User: The target is a four helix bundle protein from Photobacterium. Where does my 64-residue minibinder sit on it?

Target: MQFQKLEVWKRSFNLTKQITLDVQNCKDFSFKDQISRSALSIPSNIAEGEERETNAEAARFLYIAKGSCGELYTQILLGKEIGYINSAKADTYLKEALSISRMLAGLIKYRKGNVR

Starting binder: NEKKKKELIKTILIAIRTKKDAAIMMDFLKDSNDDDDKEVFKILVKLYKKYKKKYKKAVKELLS

Predicted structure:
């Protein structure tokens, strides 16, 4: 699939794997569920956007992915503060989430303003 | 009533999306020999089943 070659998809897919493994033993089921769903949403929406026929629809899905990235960032920060996520790993995840968000912003701009 | 119906619809939509998201990632992981990938796959199967159950319950309640 074409989206598998996108760096932002690859990085979001890998981040999702890391988060899933790191929170698997968390006893706070609500936190575990919420952070897992936010992480999963990022690569899924990137892939869905790449399947769309128009740049406008593609950008819409990339905006959804970027929103999920913001949710994930907040959840990682909370997890760090309350001790659900190891502090050093959380700092790595926070940097990665920011990088993915910036890549999504660039891709959205490309999709919306390509002819500008 | 209307508030309850809106919450059931939200639950259904979340369940549809979560099942889809989990299934997509499971498909990419299903043939991996990496131990971490196998563990992630098992976790995602549980998440998928959880939201399948939530979907069925919410649909039943909405239609009752």
């Amino acid at each position: 699939m074409q989206f598998q070659k996108l760096e932002v998809w690859k990085r979001s897919f890998n981040l999702t794997k890391q988060i899933t493994l790191d929170v698997q033993n968390c006893k706070d089921f609500s936190f575990k569920d919420q952070i897992s769903r936010s992480a999963l949403s990022i690569p899924s929406n990137i892939a869905e956007g790449e399947e769309r026929e128009t740049n406008a629809e593609a950008a819409r899905f990339l905006y959804i992915a970027k929103g999920s990235c913001g949710e994930l960032y907040t959840q990682i920060l909370l997890g760090k503060e309350i001790g659900y996520i190891n502090s050093a790993k959380a700092d790595t995840y926070l940097k990665e989430a920011l990088s993915i968000s910036r890549m999504l912003a660039g891709l959205i701009k490309y999709r919306k303003g390509n002819v500008r | 009533n209307e508030k309850k119906k809106k919450e059931l619809i939200k639950t259904i939509l979340i369940a549809i999306r979560t099942k889809k998201d989990a299934a997509i990632m499971m498909d990419f992981l299903k043939d991996s020999n990496d131990d971490d990938d196998k563990e992630v796959f098992k976790i995602l199967v549980k998440l998928y089943k959880k939201y399948k159950k939530k979907y069925k319950k919410a649909v039943k309640e909405l239609l009752s």

Model: It lays two helices across a helical face of the target, where Trp9, Phe13, Leu21 and Leu40 offer hydrophobic surface among the charged Lys17, Asp33, Arg37 and Glu48. All structures and outcomes here are computed predictions, untested by experiment.

User: What happens with p.Ala23Ser and p.Phe28Trp in the binder?

Model: They give a predicted gain and enter the parent sequence. The larger ring at binder position 28 keeps target Phe3, Trp9 and Phe13, leaves Gln4 and reaches Pro43 and Ala47. Position 23 has no stable contact either way, so better filling of the aromatic patch is the likely cause, though neither mutation is tested alone.

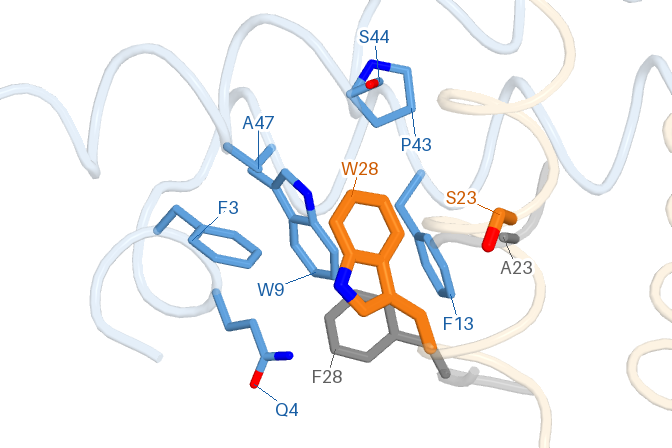
Mutations p.Phe28Trp and p.Ala23Ser with target Phe3, Trp9 and Phe13, showing old side chains in gray, new in orange and target residues in blue. Each close-up shows one of several predicted models, with close polar atoms joined by dashes; the text follows the consensus of the predictions, so the two can differ.

User: What about p.Arg17His with p.Thr18Trp?

Model: A large predicted loss follows. Binder Arg17 forms a salt bridge with target Glu48, whereas the shorter, mostly neutral histidine only grazes Ser41. Binder Trp18 meets target Arg37 as threonine does. Lost charge pairing or added bulk could be responsible.

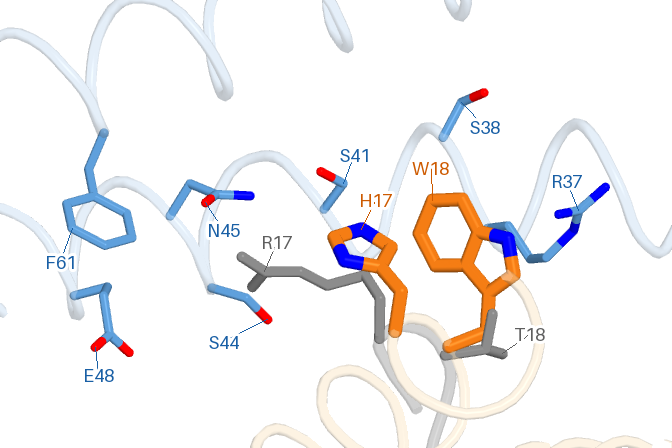
Mutations p.Thr18Trp and p.Arg17His with target Arg37, Ser41 and Glu48.

User: And p.Arg17Leu with p.Asp36Gln?

Model: The predicted loss is large, and the candidate has no reliable placement. In the parent sequence, Arg17 pairs with target Glu48 and Asp36 rests against target Leu21. Leucine cannot form that salt bridge, which may contribute.

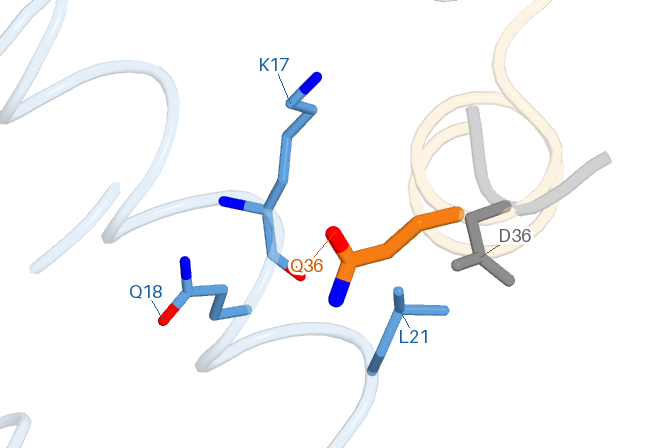
Mutation p.Asp36Gln, overlaid on the parent pose, with target Lys17, Gln18 and Leu21.

User: How do p.Thr18Gln and p.Trp28Gly fare?

Model: They bring a large predicted loss. Glycine gives up the ring's broad packing and just brushes target Phe13, while glutamine hardly reaches target Arg37. Binder Ile24 picks up target Ser44, but binder Tyr51 loses its hydrogen bonds to target Asp33 and Arg37. Emptying the aromatic patch probably hurts.

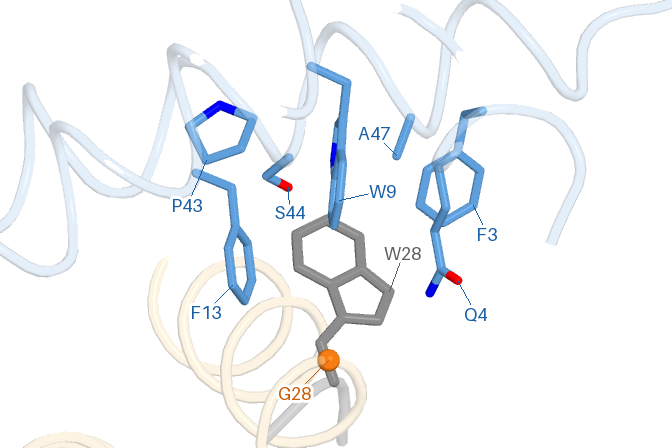
Mutation p.Trp28Gly with target Phe3, Trp9, Phe13 and Pro43.

User: What do p.Ile24Lys and p.Glu39Lys do?

Model: This candidate is a predicted gain and becomes the parent sequence. Binder Ile24 scarcely meets target Ser44; lysine lies against it, hydrogen bonds to its backbone and forms a salt bridge with target Glu48. Binder position 39 touches target Leu21 either way. The new charge pair plausibly helps, though both mutations may contribute.

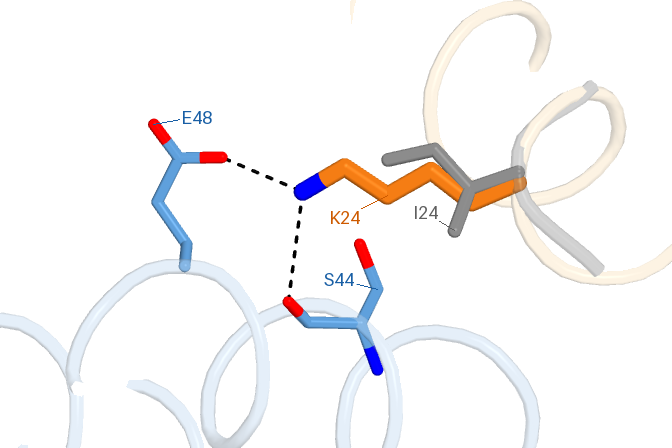
Mutation p.Ile24Lys with target Ser44 and Glu48.

User: Suppose the mutations are p.Lys24Glu and p.Met25Glu?

Model: The result is a large predicted loss. Binder Glu24 hydrogen bonds to target Ser44 but puts negative charge beside Glu48. Binder Glu25 keeps methionine's contacts with target Phe13 and Leu40 but drops Thr16 and Lys17. Repulsion and a charge on hydrophobic surface are both likely costs.

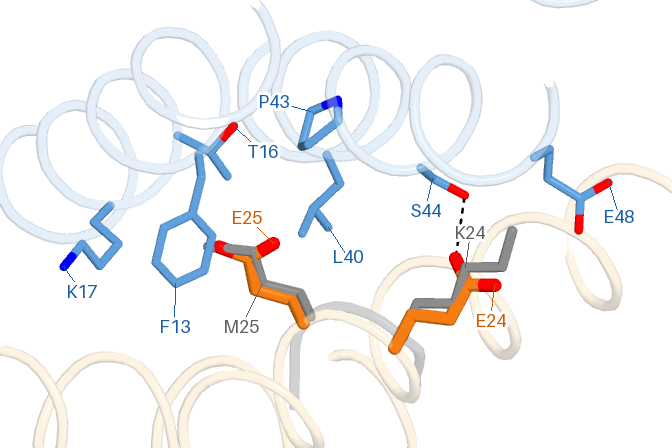
Mutations p.Met25Glu and p.Lys24Glu with target Phe13, Leu40 and Glu48.

User: How about p.Asp37Ser and p.Tyr51His?

Model: Together they produce a large predicted loss. Binder position 37 trades its salt bridge with target Lys17 for a hydrogen bond. Histidine keeps tyrosine's hydrogen bond to target Asp33 but not the one to Arg37, and binder Lys50 loses its salt bridge to target Asp33. The polar network appears to weaken in several places.

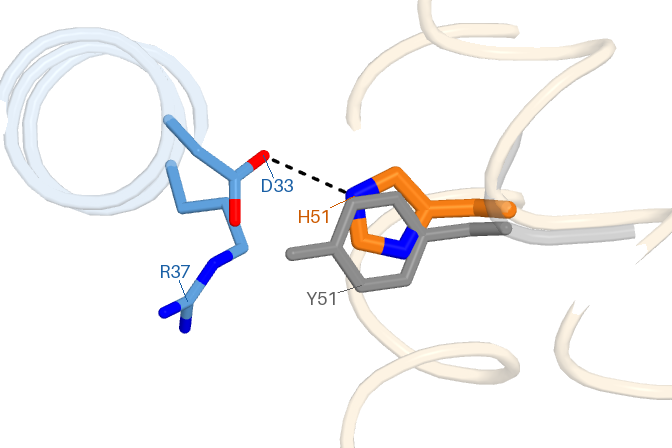
Mutation p.Tyr51His with target Asp33 and Arg37.

User: And p.Thr18Tyr with p.Asp37Trp?

Model: That is a large predicted loss, leaving the binder's position uncertain. Bulky rings replace a threonine against target Arg37 and an aspartate paired with target Lys17, so crowding or the missing charge might explain it.

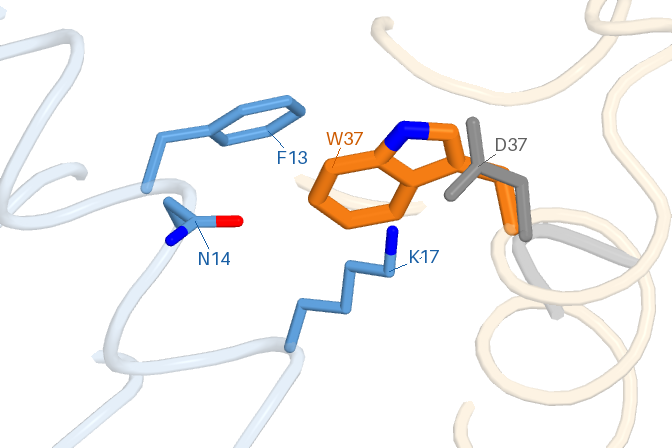
Mutation p.Asp37Trp with target Phe13, Asn14 and Lys17.

User: What comes of p.Asp21Ser and p.Val40Asp?

Model: A large loss is predicted, with no dependable pose. In the parent sequence, Asp21 touches target Leu40 and hydrogen bonds to Ser44, while Val40 nestles among target Lys17, Thr20 and Leu21. Serine may fall short, and burying aspartate in valine's place is probably costly.

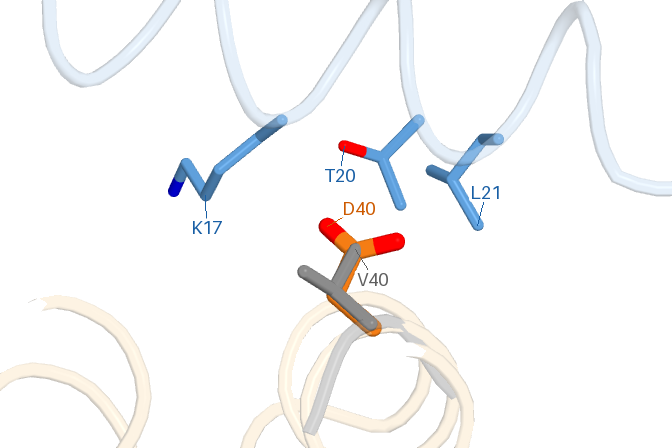
Mutation p.Val40Asp, overlaid on the parent pose, with target Lys17, Thr20 and Leu21.

User: What about p.Leu29His and p.Lys50Asn?

Model: This pair shows a large predicted loss. Histidine retains leucine's contact with target Phe13 but is more polar, and asparagine forfeits lysine's salt bridge with target Asp33. Binder Met25 also slips away from target Lys17. Either mutation could be responsible.

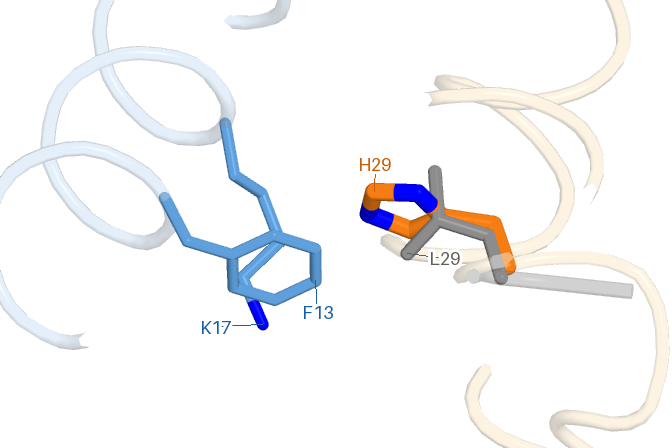
Mutation p.Leu29His with target Phe13 and Lys17.

User: And p.Arg17Ala with p.Ser64Ala?

Model: The candidate suffers a large predicted loss and cannot be placed with confidence. Binder Arg17 hydrogen bonds to target Ser41 in the current parent sequence, which alanine's side chain cannot do. The binder's terminal Ser64 has no lasting contact, so suspicion falls on removing arginine.

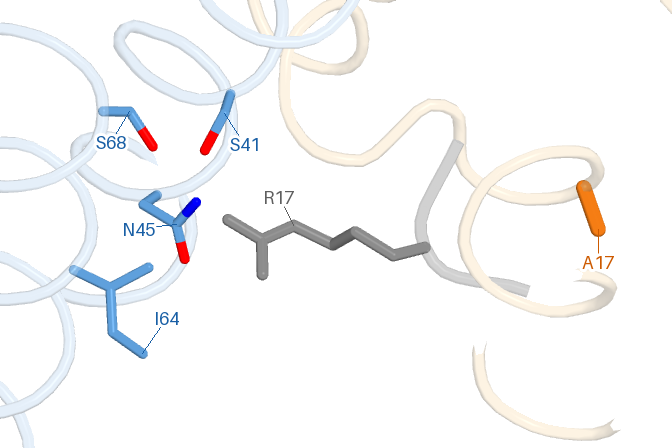
Mutation p.Arg17Ala, overlaid on the parent pose, with target Ser41 and Asn45.

User: How do p.Leu13Asn and p.Leu47Phe fare?

Model: They yield a predicted gain, and both join the parent sequence. Binder Leu47 only skims target Asp33 and Leu40, whereas phenylalanine sits against both, plus Ser36 and Arg37. Binder position 13 makes no consistent contact before or after. The ring seems to fill spare room, though its effect is not isolated.

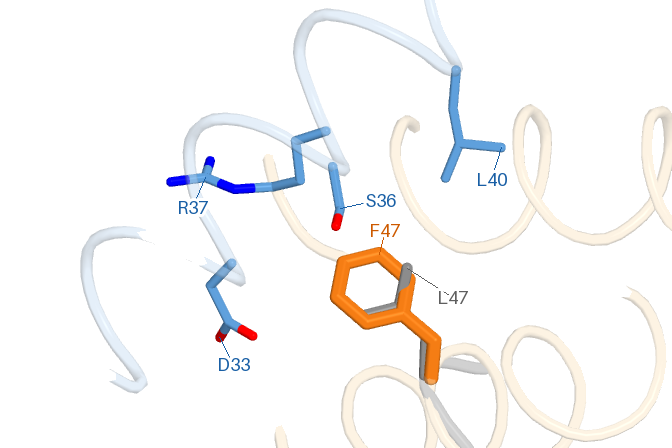
Mutation p.Leu47Phe with target Asp33, Ser36, Arg37 and Leu40.

User: What happens with p.Leu8Ala and p.Ala15Thr?

Model: There is a large predicted loss and no trustworthy pose. Neither original residue steadily touches the target, so contacts do not explain it. The binder's own fold may be disturbed.

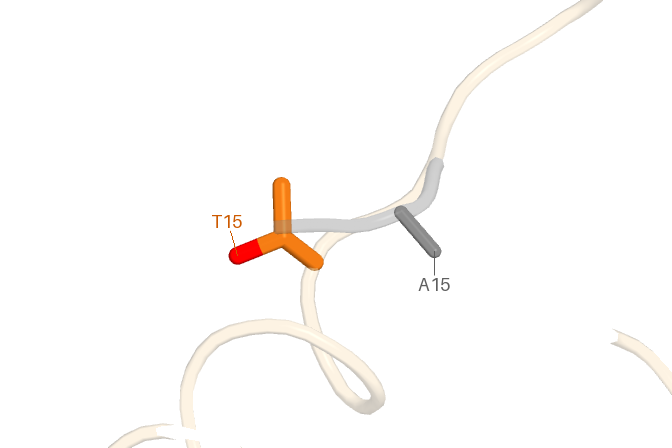
Mutation p.Ala15Thr, overlaid on the parent pose, with no target residue near enough to draw.

User: And p.Lys20Gln with p.Met25Lys?

Model: These give a large predicted loss. Binder position 20 loses its salt bridge with target Glu48. Binder Lys25 keeps target Phe13, Thr16 and Leu40 and adds a hydrogen bond to Phe13's backbone, but leaves Lys17. As with glutamate, a charge may suit this spot less than methionine does.

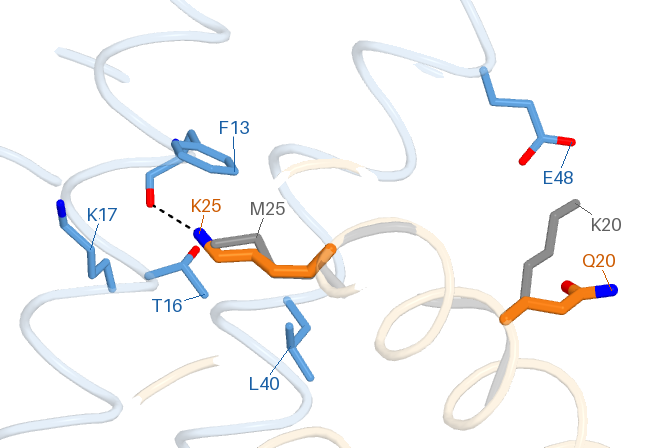
Mutations p.Met25Lys and p.Lys20Gln with target Phe13, Leu40 and Glu48.

User: What do p.Val40Ser and p.Leu44Ser do?

Model: They lead to a large predicted loss. Binder position 40 keeps target Lys17 but loses Thr20 and Leu21, and binder position 44 lets go of target Leu40. Contacts gained elsewhere apparently cannot replace this hydrophobic packing.

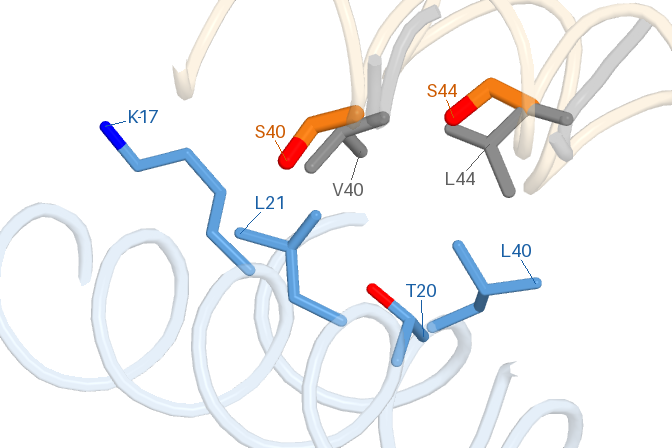
Mutations p.Val40Ser and p.Leu44Ser with target Lys17, Thr20, Leu21 and Leu40.

User: How about p.Lys24Met and p.Leu29Phe?

Model: The prediction is a large loss. Methionine still lies against target Ser44 but lacks lysine's salt bridge to Glu48. Phenylalanine keeps target Phe13 and adds Lys17, which gains binder Asp34 as a partner and loses binder Val40. The missing charge or this rearrangement could account for it.

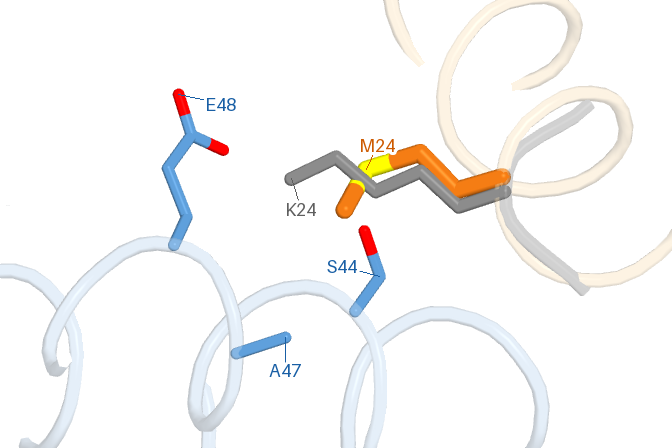
Mutation p.Lys24Met with target Ser44, Ala47 and Glu48.

User: Which design is best overall?

Model: The one carrying p.Leu13Asn, p.Ala23Ser, p.Ile24Lys, p.Phe28Trp, p.Glu39Lys and p.Leu47Phe. It is a large predicted gain over the start, with a confidently modelled interface.

Final binder: NEKKKKELIKTINIAIRTKKDASKMMDWLKDSNDDDDKKVFKILVKFYKKYKKKYKKAVKELLS

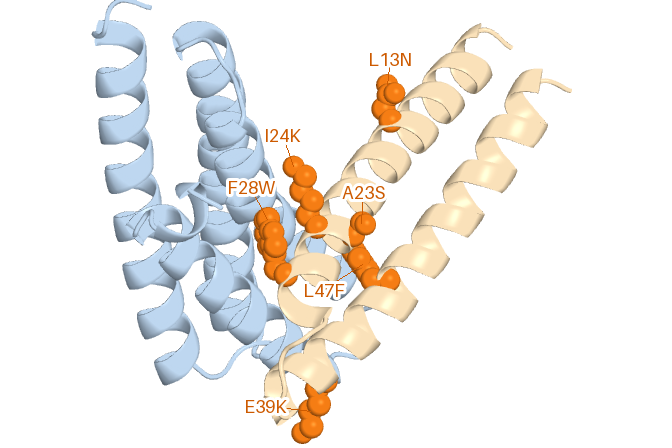
The final complex, with the target pale blue, the binder pale orange and side chains that differ from the start as orange spheres.

User: So what does this target want from a binder?

Model: The predictions favor aromatic rings at two spots: binder Trp28 against target Phe3, Trp9 and Phe13, and binder Phe47 against target Asp33, Ser36, Arg37 and Leu40. They also favor hydrophobic side chains at binder Met25, Leu29, Val40 and Leu44.

Around this packing, they favor complementary charges: binder Lys20 and Lys24 for target Glu48, binder Asp37 for target Lys17, and binder Lys50 for target Asp33. Binder Asp21 and Tyr51 supply hydrogen bonds. Binder Arg17 seems worth keeping despite having no steady contact in the final complex, since every candidate replacing it is a predicted loss.

Because mutations come in pairs, each preference is an inference. With that caution, the predictions argue against shrinking binder position 28, placing charge at 25, making 40 and 44 polar, enlarging 18, breaking the salt bridges, or assuming that residues away from the interface are free to change.